Researcher: We start with a nanobody against bacterial thioredoxin.

Target: MSKSVMFFKSKSCPNCKQVEPVFNETIKHYKDNISATTVDITEDVQKAIDNGVMSVPTLIFFKDDIEVKRLTGVVPKDKIIQVIEGL

Starting design: QVQLQESGGGLVQAGGSLRLSCAASGRTFSLNVMGWFRQAPGKEREFVAAISLSSGSTYDADSVKGRFAISRDNAKNTVYLQMNSLKPEDTAVYYCAATRFDGGEKEGPLVQYWGQGTQVTVSS

Computed backbone of the complex, before any changes:
């Protein structure tokens, strides 16, 4: 059973700058349970297309390589924790 | 280059259903993703649902998963949002959106095309 999260961002995204440190700090506490990938859409457009990403920041959570939840915009730490723990 | 026209909004009672439509015209064959956003008074515009125009794969925000379904009719470049089990919290202006990944997104917004919006009001 695998669990993963993708964090979609771009360079000139103020909300991404707000969320990214919160996301990175949160993921450190779960590093044995969930693998995390950060995607800069200006560097990997195909991943954004393949996942239907229309806004940044976007967090996409997977269980056994199947998307189960998607969070967009400025997301509080408590919500990120809630989603991780429910996977 | 692309025009988006929403329709189907209105007033509905909690628990009810509405179907929104978005017709795309102009240079639509190069669009990658279409979707819906919504904005309630005093809140930021938030993502609702998206569909990949190449694969047909659909994606939903957590807040609407299981209640809303996005779909398409490629013959007419129309995207739909079926909204079921509506709640007062779903009251918002709903905007159709389209994204083309052609390099412009590197320095500007990810969504290049927006509709004018359609009001959905859910009464208790």
């Amino acid at each position: 059973m695998s669990k993963s999260v993708m964090f979609f961002k771009s360079k000139s995204c103020p909300n991404c700058k707000q969320v990214e440190p919160v996301f990175n700090e949160t993921i450190k506490h779960y590093k044995d349970n969930i693998s995390a990938t950060t995607v800069d859409i200006t560097e990997d457009v195909q991943k954004a297309i393949d996942n239907g990403v229309m806004s940044v920041p976007t967090l996409i959570f997977f269980k056994d390589d199947i998307e189960v939840k998607r969070l967009t915009g400025v997301v509080p730490k408590d919500k990120i924790i809630q989603v991780i723990e429910g996977l | 280059q692309v025009q988006l026209q929403e329709s189907g909004g209105g007033l509905v009672q909690a628990g009810g259903s509405l179907r929104l439509s978005c017709a795309a015209s102009g240079r639509t064959f190069s669009l990658n993703v279409m979707g819906w956003f919504r904005q309630a008074p005093g809140k930021e515009r938030e993502f609702v649902a998206a569909i990949s125009l190449s694969s047909g794969s659909t994606y939903d925000a957590d807040s609407v998963k299981g209640r809303f379904a996005i779909s398409r009719d490629n013959a007419k470049n129309t995207v739909y949002l079926q909204m079921n089990s509506l709640k007062p919290e779903d009251t918002a202006v709903y905007y159709c959106a389209a994204t083309r990944f052609d390099g412009g997104e590197k320095e500007g917004p990810l969504v290049q095309y927006w509709g004018q919006g359609t009001q959905v009001t859910v009464s208790s």

How does it sit?

Modeller: The structures and outcomes here are a model's predictions, plausible but never measured. Numbering is sequential along each chain, with no antibody scheme. Binder V33, F37, A50 and L110 surround target M54. In CDR3, F101 rests on the helix bearing target V45, A48 and I49, while Y59 in CDR2 hydrogen-bonds to the backbone of target D50. Framework residues F47 and D62 reach the strand around target R70.

Researcher: Each candidate is compared with the reference, the best design so far, and edits always name binder residues. What does Q112L do? That CDR3 glutamine has no consistent contact.

Modeller: It is expected to help, and becomes the reference. Leucine meets target M54 and the pose shifts. Binder T99 now touches M54 and bonds to its backbone, and F101 reaches target I41, although contacts with target R70, T72 and K79 are lost. A nonpolar neighbour probably suits the methionine, but the gain may owe as much to the shift.

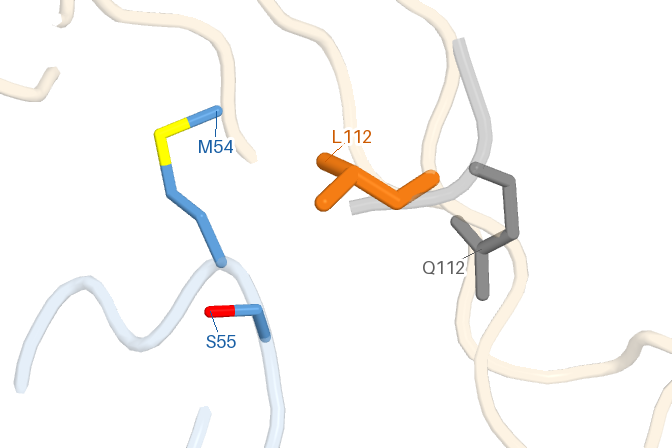
Q112L near target M54 and S55, with the old binder laid onto the new pose, the old side chain gray, the new one orange and target residues blue. Dashes in these pictures mark polar contacts in a single prediction; the discussion ignores those that don't recur across predictions.

Researcher: And G35T+A98F, in CDR1 and CDR3? Both original residues just graze target M54.

Modeller: The pair is far inferior by the score, and the model cannot place the binder reliably. Larger side chains may crowd the methionine, though neither edit can be blamed separately.

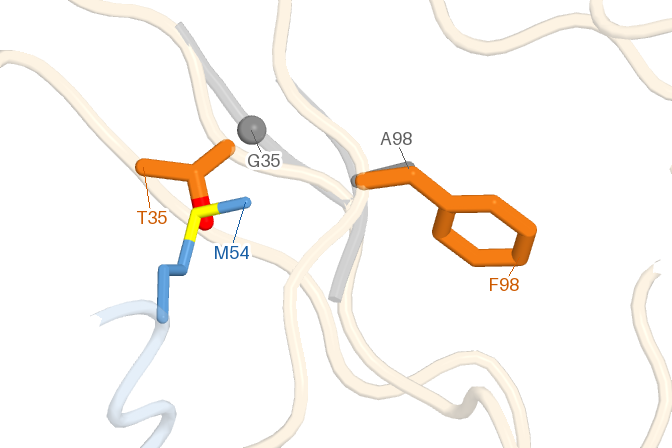
G35T+A98F near target M54, laid onto the reference pose.

Researcher: D102N+G108R changes two CDR3 residues that have no lasting hold on the target. What happens?

Modeller: The modelled interaction gets stronger, so both edits join the reference. Neither new side chain makes a regular contact, but the backbones of binder K106 and E107 now hydrogen-bond to target S12. The loop may settle differently with altered charge and one fewer glycine; the edits' shares are unknown.

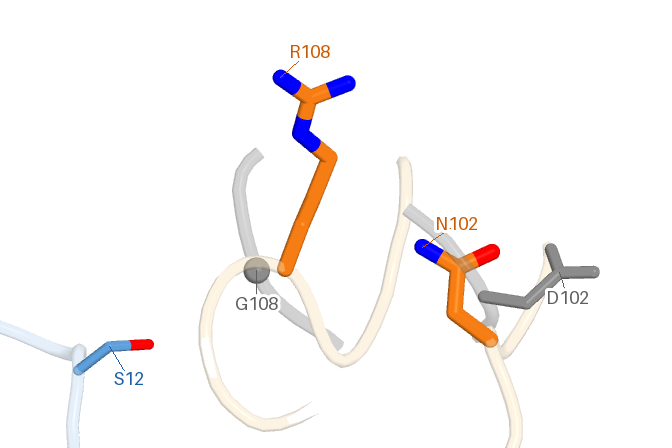
D102N+G108R, shown with target S12.

Researcher: What about R100P? This CDR3 arginine also lacks a stable contact.

Modeller: It is predicted to diminish binding sharply, leaving no trustworthy pose. Proline restricts the backbone and removes its amide hydrogen, which could distort the stretch carrying binder T99 and F101.

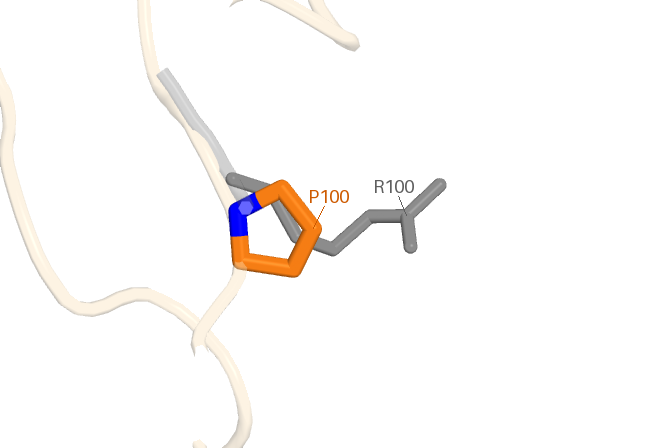
R100P laid onto the reference pose, with no target residue near enough to draw.

Researcher: F29S replaces a CDR1 phenylalanine that doesn't engage the target. How does it fare?

Modeller: It is predicted to be harmless, with no real gain, so the reference stays. Serine doesn't engage the target either, suggesting that the interface depends little on this side chain.

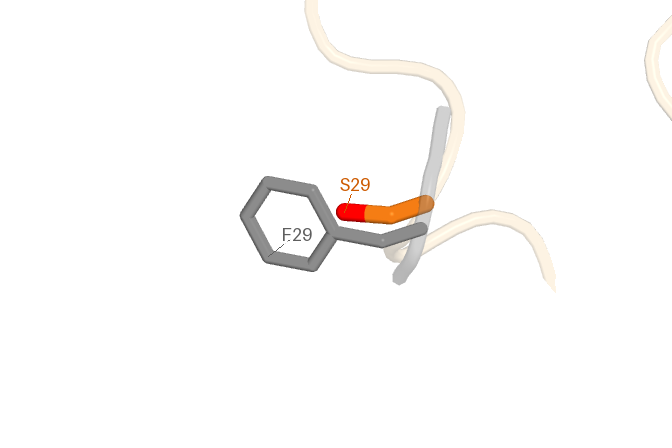
F29S, with no target residue near enough to draw.

Researcher: And T99N, where threonine lies against target M54 and bonds to its backbone?

Modeller: The modelled interaction is about as strong as before, and threonine stays. Asparagine keeps both contacts and adds a bond to the backbone of target V53, while binder F47 reaches M54. Either small polar residue seems to serve; the contacts don't explain why the extra bond brings nothing.

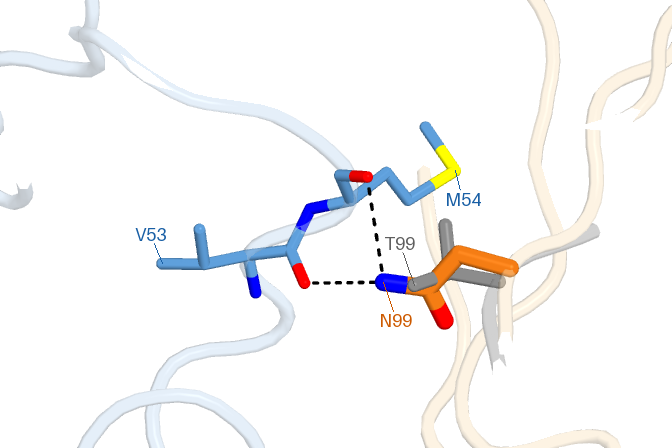
T99N beside target V53 and M54.

Researcher: In CDR3, A97 brushes target M54 and G104 brushes target T42. What comes of A97T+G104S?

Modeller: The combination is expected to hurt badly, and no dependable pose emerges. Threonine might crowd the methionine, or serine might prevent a turn that needs glycine.

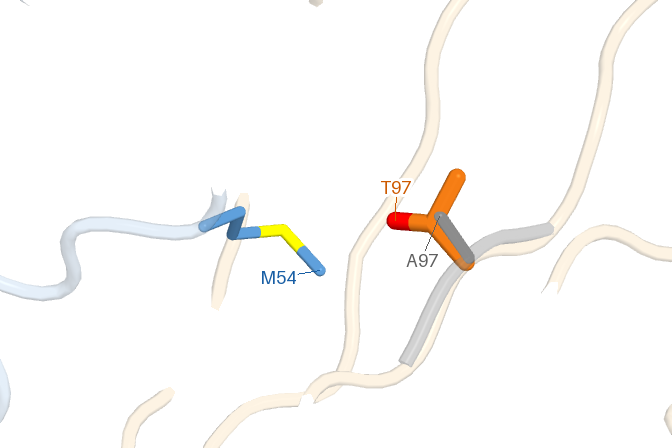
A97T near target M54, laid onto the reference pose.

Researcher: What about G35L alone, at the glycine that skims target M54?

Modeller: That is predicted to be very harmful, with the binder's placement uncertain. Here the loss belongs to position 35. Leucine is chemically a good partner for methionine, so the likely problem is lack of room.

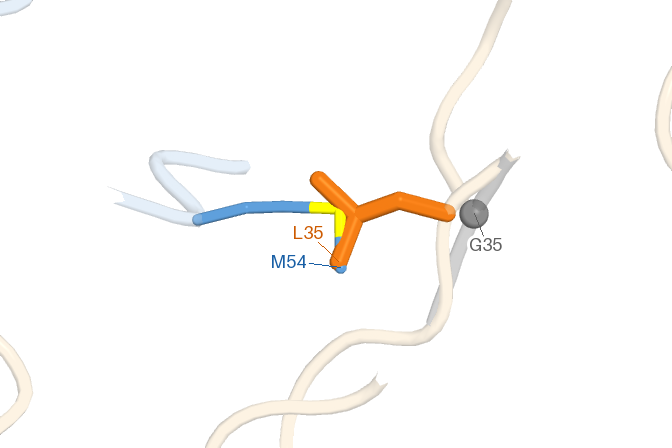
G35L near target M54, laid onto the reference pose.

Researcher: F101 covers target I41, V45, A48 and I49. How does F101R compare?

Modeller: The modelled interaction gets much weaker, and no convincing pose remains. Those four side chains form a hydrophobic patch, which would offer arginine's charge no compensation for leaving water.

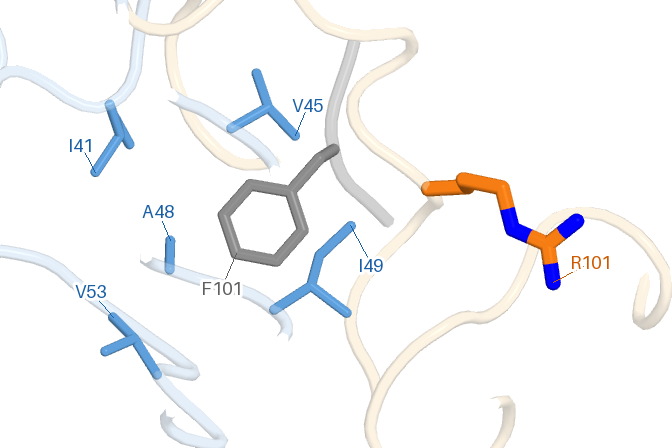
F101R laid onto the reference pose, by target I41, V45, A48, I49 and V53.

Researcher: Take V33E+S55G. The valine sits against target G52 and M54, while the binder's own S55, in CDR2, has no firm contact.

Modeller: This candidate is far inferior by the score and has no reliable pose. Burying glutamate beside the methionine is a plausible cause, but glycine could also loosen CDR2.

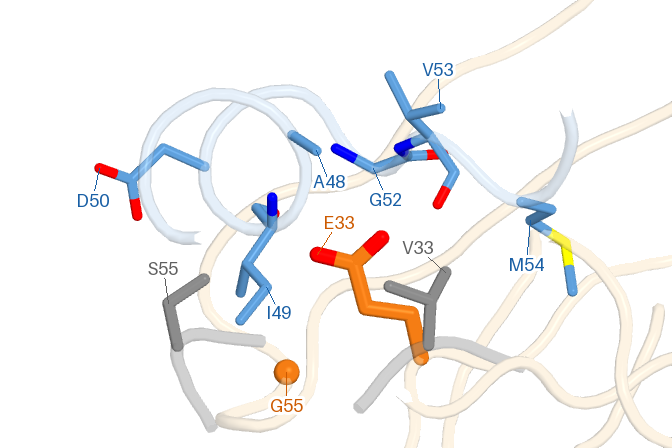
V33E+S55G laid onto the reference pose, with target A48, I49, D50, G52, V53 and M54.

Researcher: And A50F+L110M? The alanine touches target M54, and the leucine lies on target I41 and S55.

Modeller: Together they are predicted to diminish binding greatly, and the model settles on no clear arrangement. Phenylalanine may be too bulky, or flexible methionine may fit less snugly than leucine. The pair doesn't distinguish these.

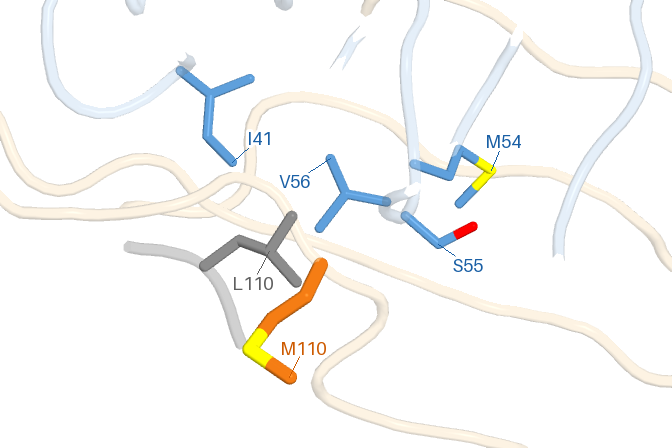
L110M laid onto the reference pose, near target I41, M54, S55 and V56.

Researcher: L112N replaces the leucine resting on target M54. What is the result?

Modeller: It is about level by the score, and leucine stays. Asparagine makes no sustained contact, and the pose moves. Binder F37, E44 and F47 pick up target S55, N15 and M54 respectively, while contacts with target I49, D50 and G52 are lost. These trades may cancel, so leucine's own contact appears dispensable.

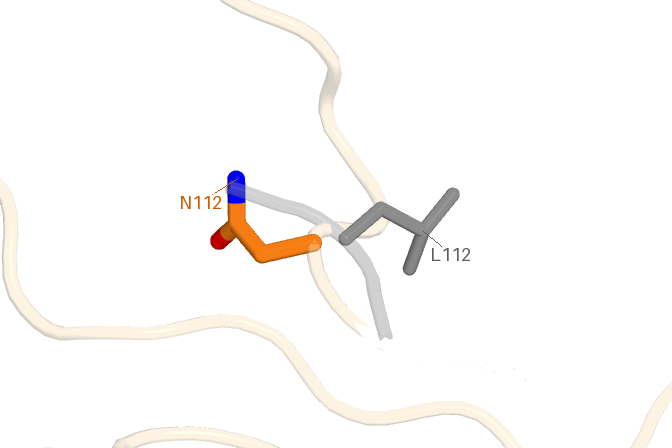
L112N with the old binder laid onto the new pose and no target residue near enough to draw.

Researcher: Y59 bonds to the backbone of target D50 and leans on target N51 and G52. What does Y59M do?

Modeller: It is expected to hurt considerably, and the pose becomes doubtful. Methionine has neither a flat ring nor a hydrogen-bond donor, and either loss could matter.

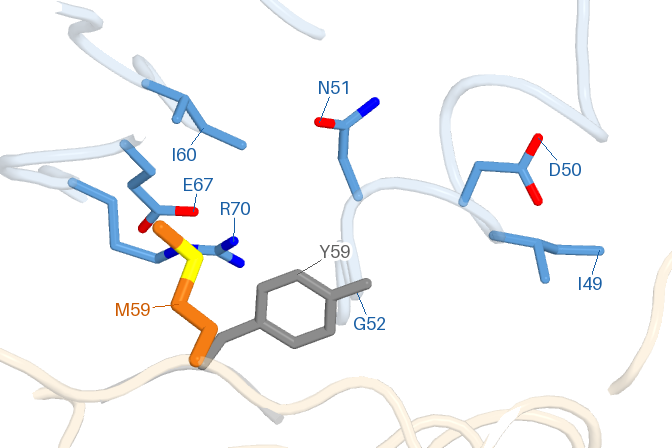
Y59M laid onto the reference pose, among target I49, D50, N51, G52, I60, E67 and R70.

Researcher: And Y59N, replacing the same tyrosine?

Modeller: Predicted binding drops steeply, again without a credible pose. Asparagine can donate a hydrogen bond, but may be too short or lack the surface to cover target N51.

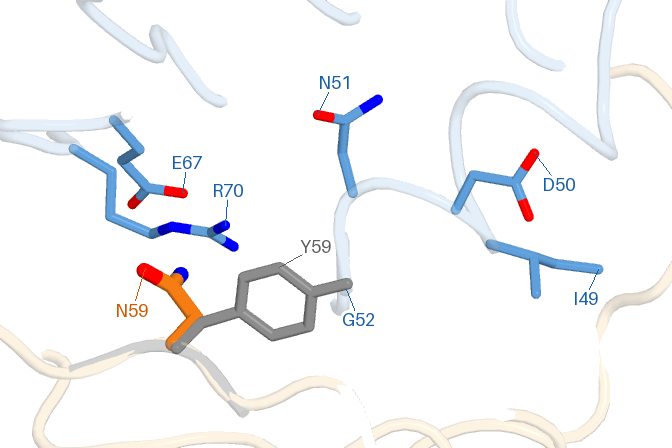
Y59N laid onto the reference pose, among target I49, D50, N51, G52, E67 and R70.

Researcher: What about Y59H?

Modeller: That is predicted to boost binding, and enters the reference. Histidine keeps the bond to target D50's backbone and the contact with N51, and adds a hydrogen bond to target E67. It leaves target G52, which binder A50 now touches. The site seems to favor a ring that can hydrogen-bond, and histidine's two nitrogens can serve two partners.

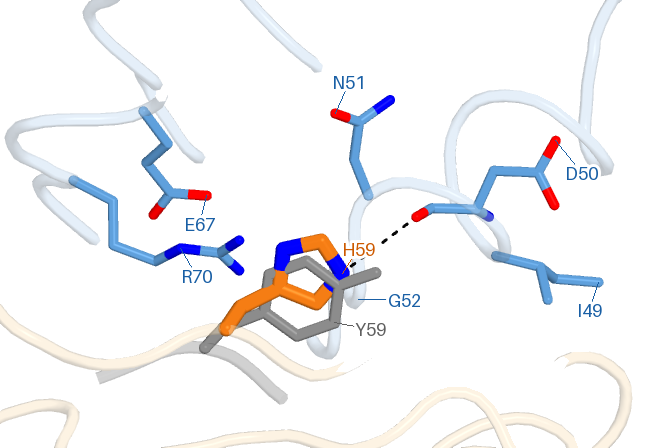
Y59H among target I49, D50, N51, G52, E67 and R70.

Researcher: How about F101I, at the phenylalanine spanning target I41, V45, A48 and I49?

Modeller: The modelled interaction gets weaker, so phenylalanine stays. Isoleucine keeps three of those partners but misses I49. Binder G104 gains a backbone bond to target T42, and L110 replaces L112 against target M54. Isoleucine likely suits the patch's chemistry but covers too little of it.

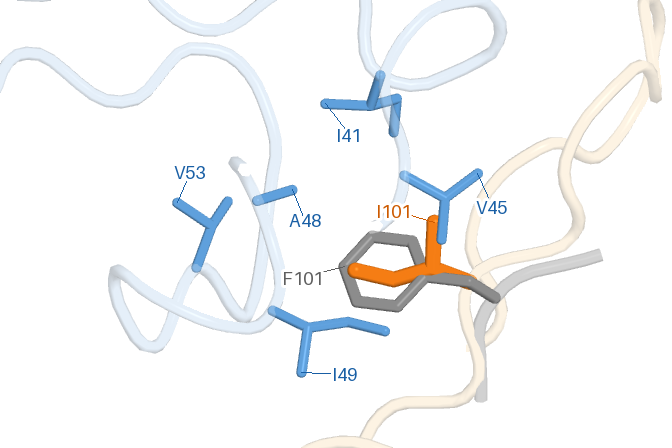
F101I against target I41, V45, A48, I49 and V53.

Researcher: And G35D+S57E? The glycine lightly contacts target M54, as the CDR2 serine does target D50.

Modeller: The pair is predicted to be severely harmful, with no well-defined pose. Aspartate adds bulk and charge where leucine is already poorly tolerated, and glutamate could repel target D50. Either might suffice.

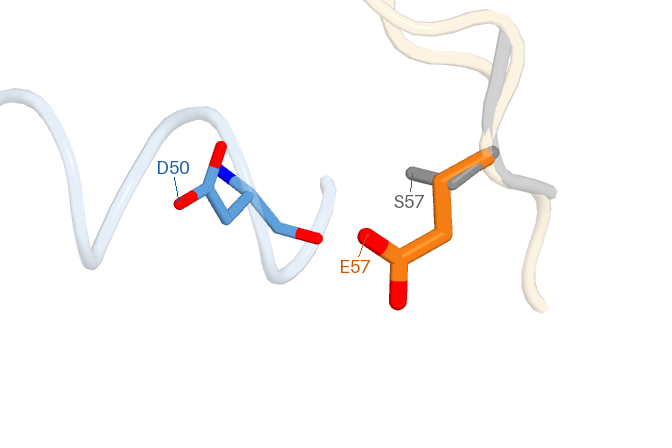
S57E near target D50, laid onto the reference pose.

Researcher: Which design comes out best overall?

Modeller: The one carrying Y59H+D102N+G108R+Q112L. It is far superior to the start by the score, and its interface is predicted with confidence.

Final design: QVQLQESGGGLVQAGGSLRLSCAASGRTFSLNVMGWFRQAPGKEREFVAAISLSSGSTHDADSVKGRFAISRDNAKNTVYLQMNSLKPEDTAVYYCAATRFNGGEKERPLVLYWGQGTQVTVSS

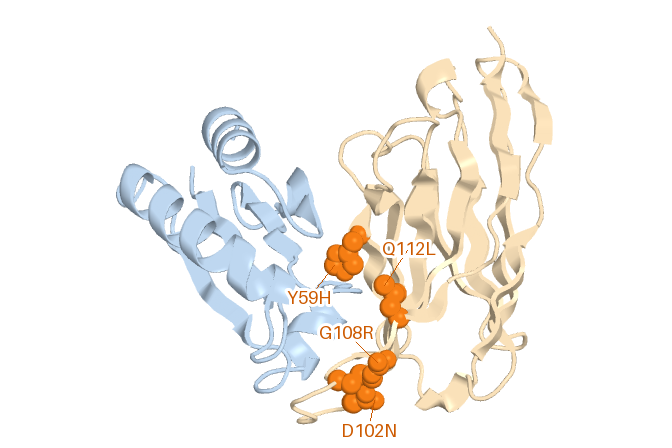
The whole final complex, target pale blue and binder pale orange, with side chains that differ from the start as orange spheres.

Researcher: So what does this target want from a binder?

Modeller: The predictions favor a close fit around target M54, made by binder V33, T99 and L112, with glycine leaving room at 35. Position 99 accepts threonine or asparagine to bond with the target's backbone, and 112 has some latitude. The hydrophobic patch of target I41, V45, A48 and I49 prefers a broad nonpolar ring at binder 101, flanked by N32, P109 and L110. At binder 59, a hydrogen-bonding ring does best, especially histidine linking target D50 and E67. CDR3's backbone also holds target S12, a contact gained with N102 and R108 together.

The predictions argue against bulk at 35, proline at 100, a charged or smaller residue at 101, and methionine or asparagine at 59. Added bulk or charge elsewhere around target M54 also looks risky, though that evidence comes only from paired edits.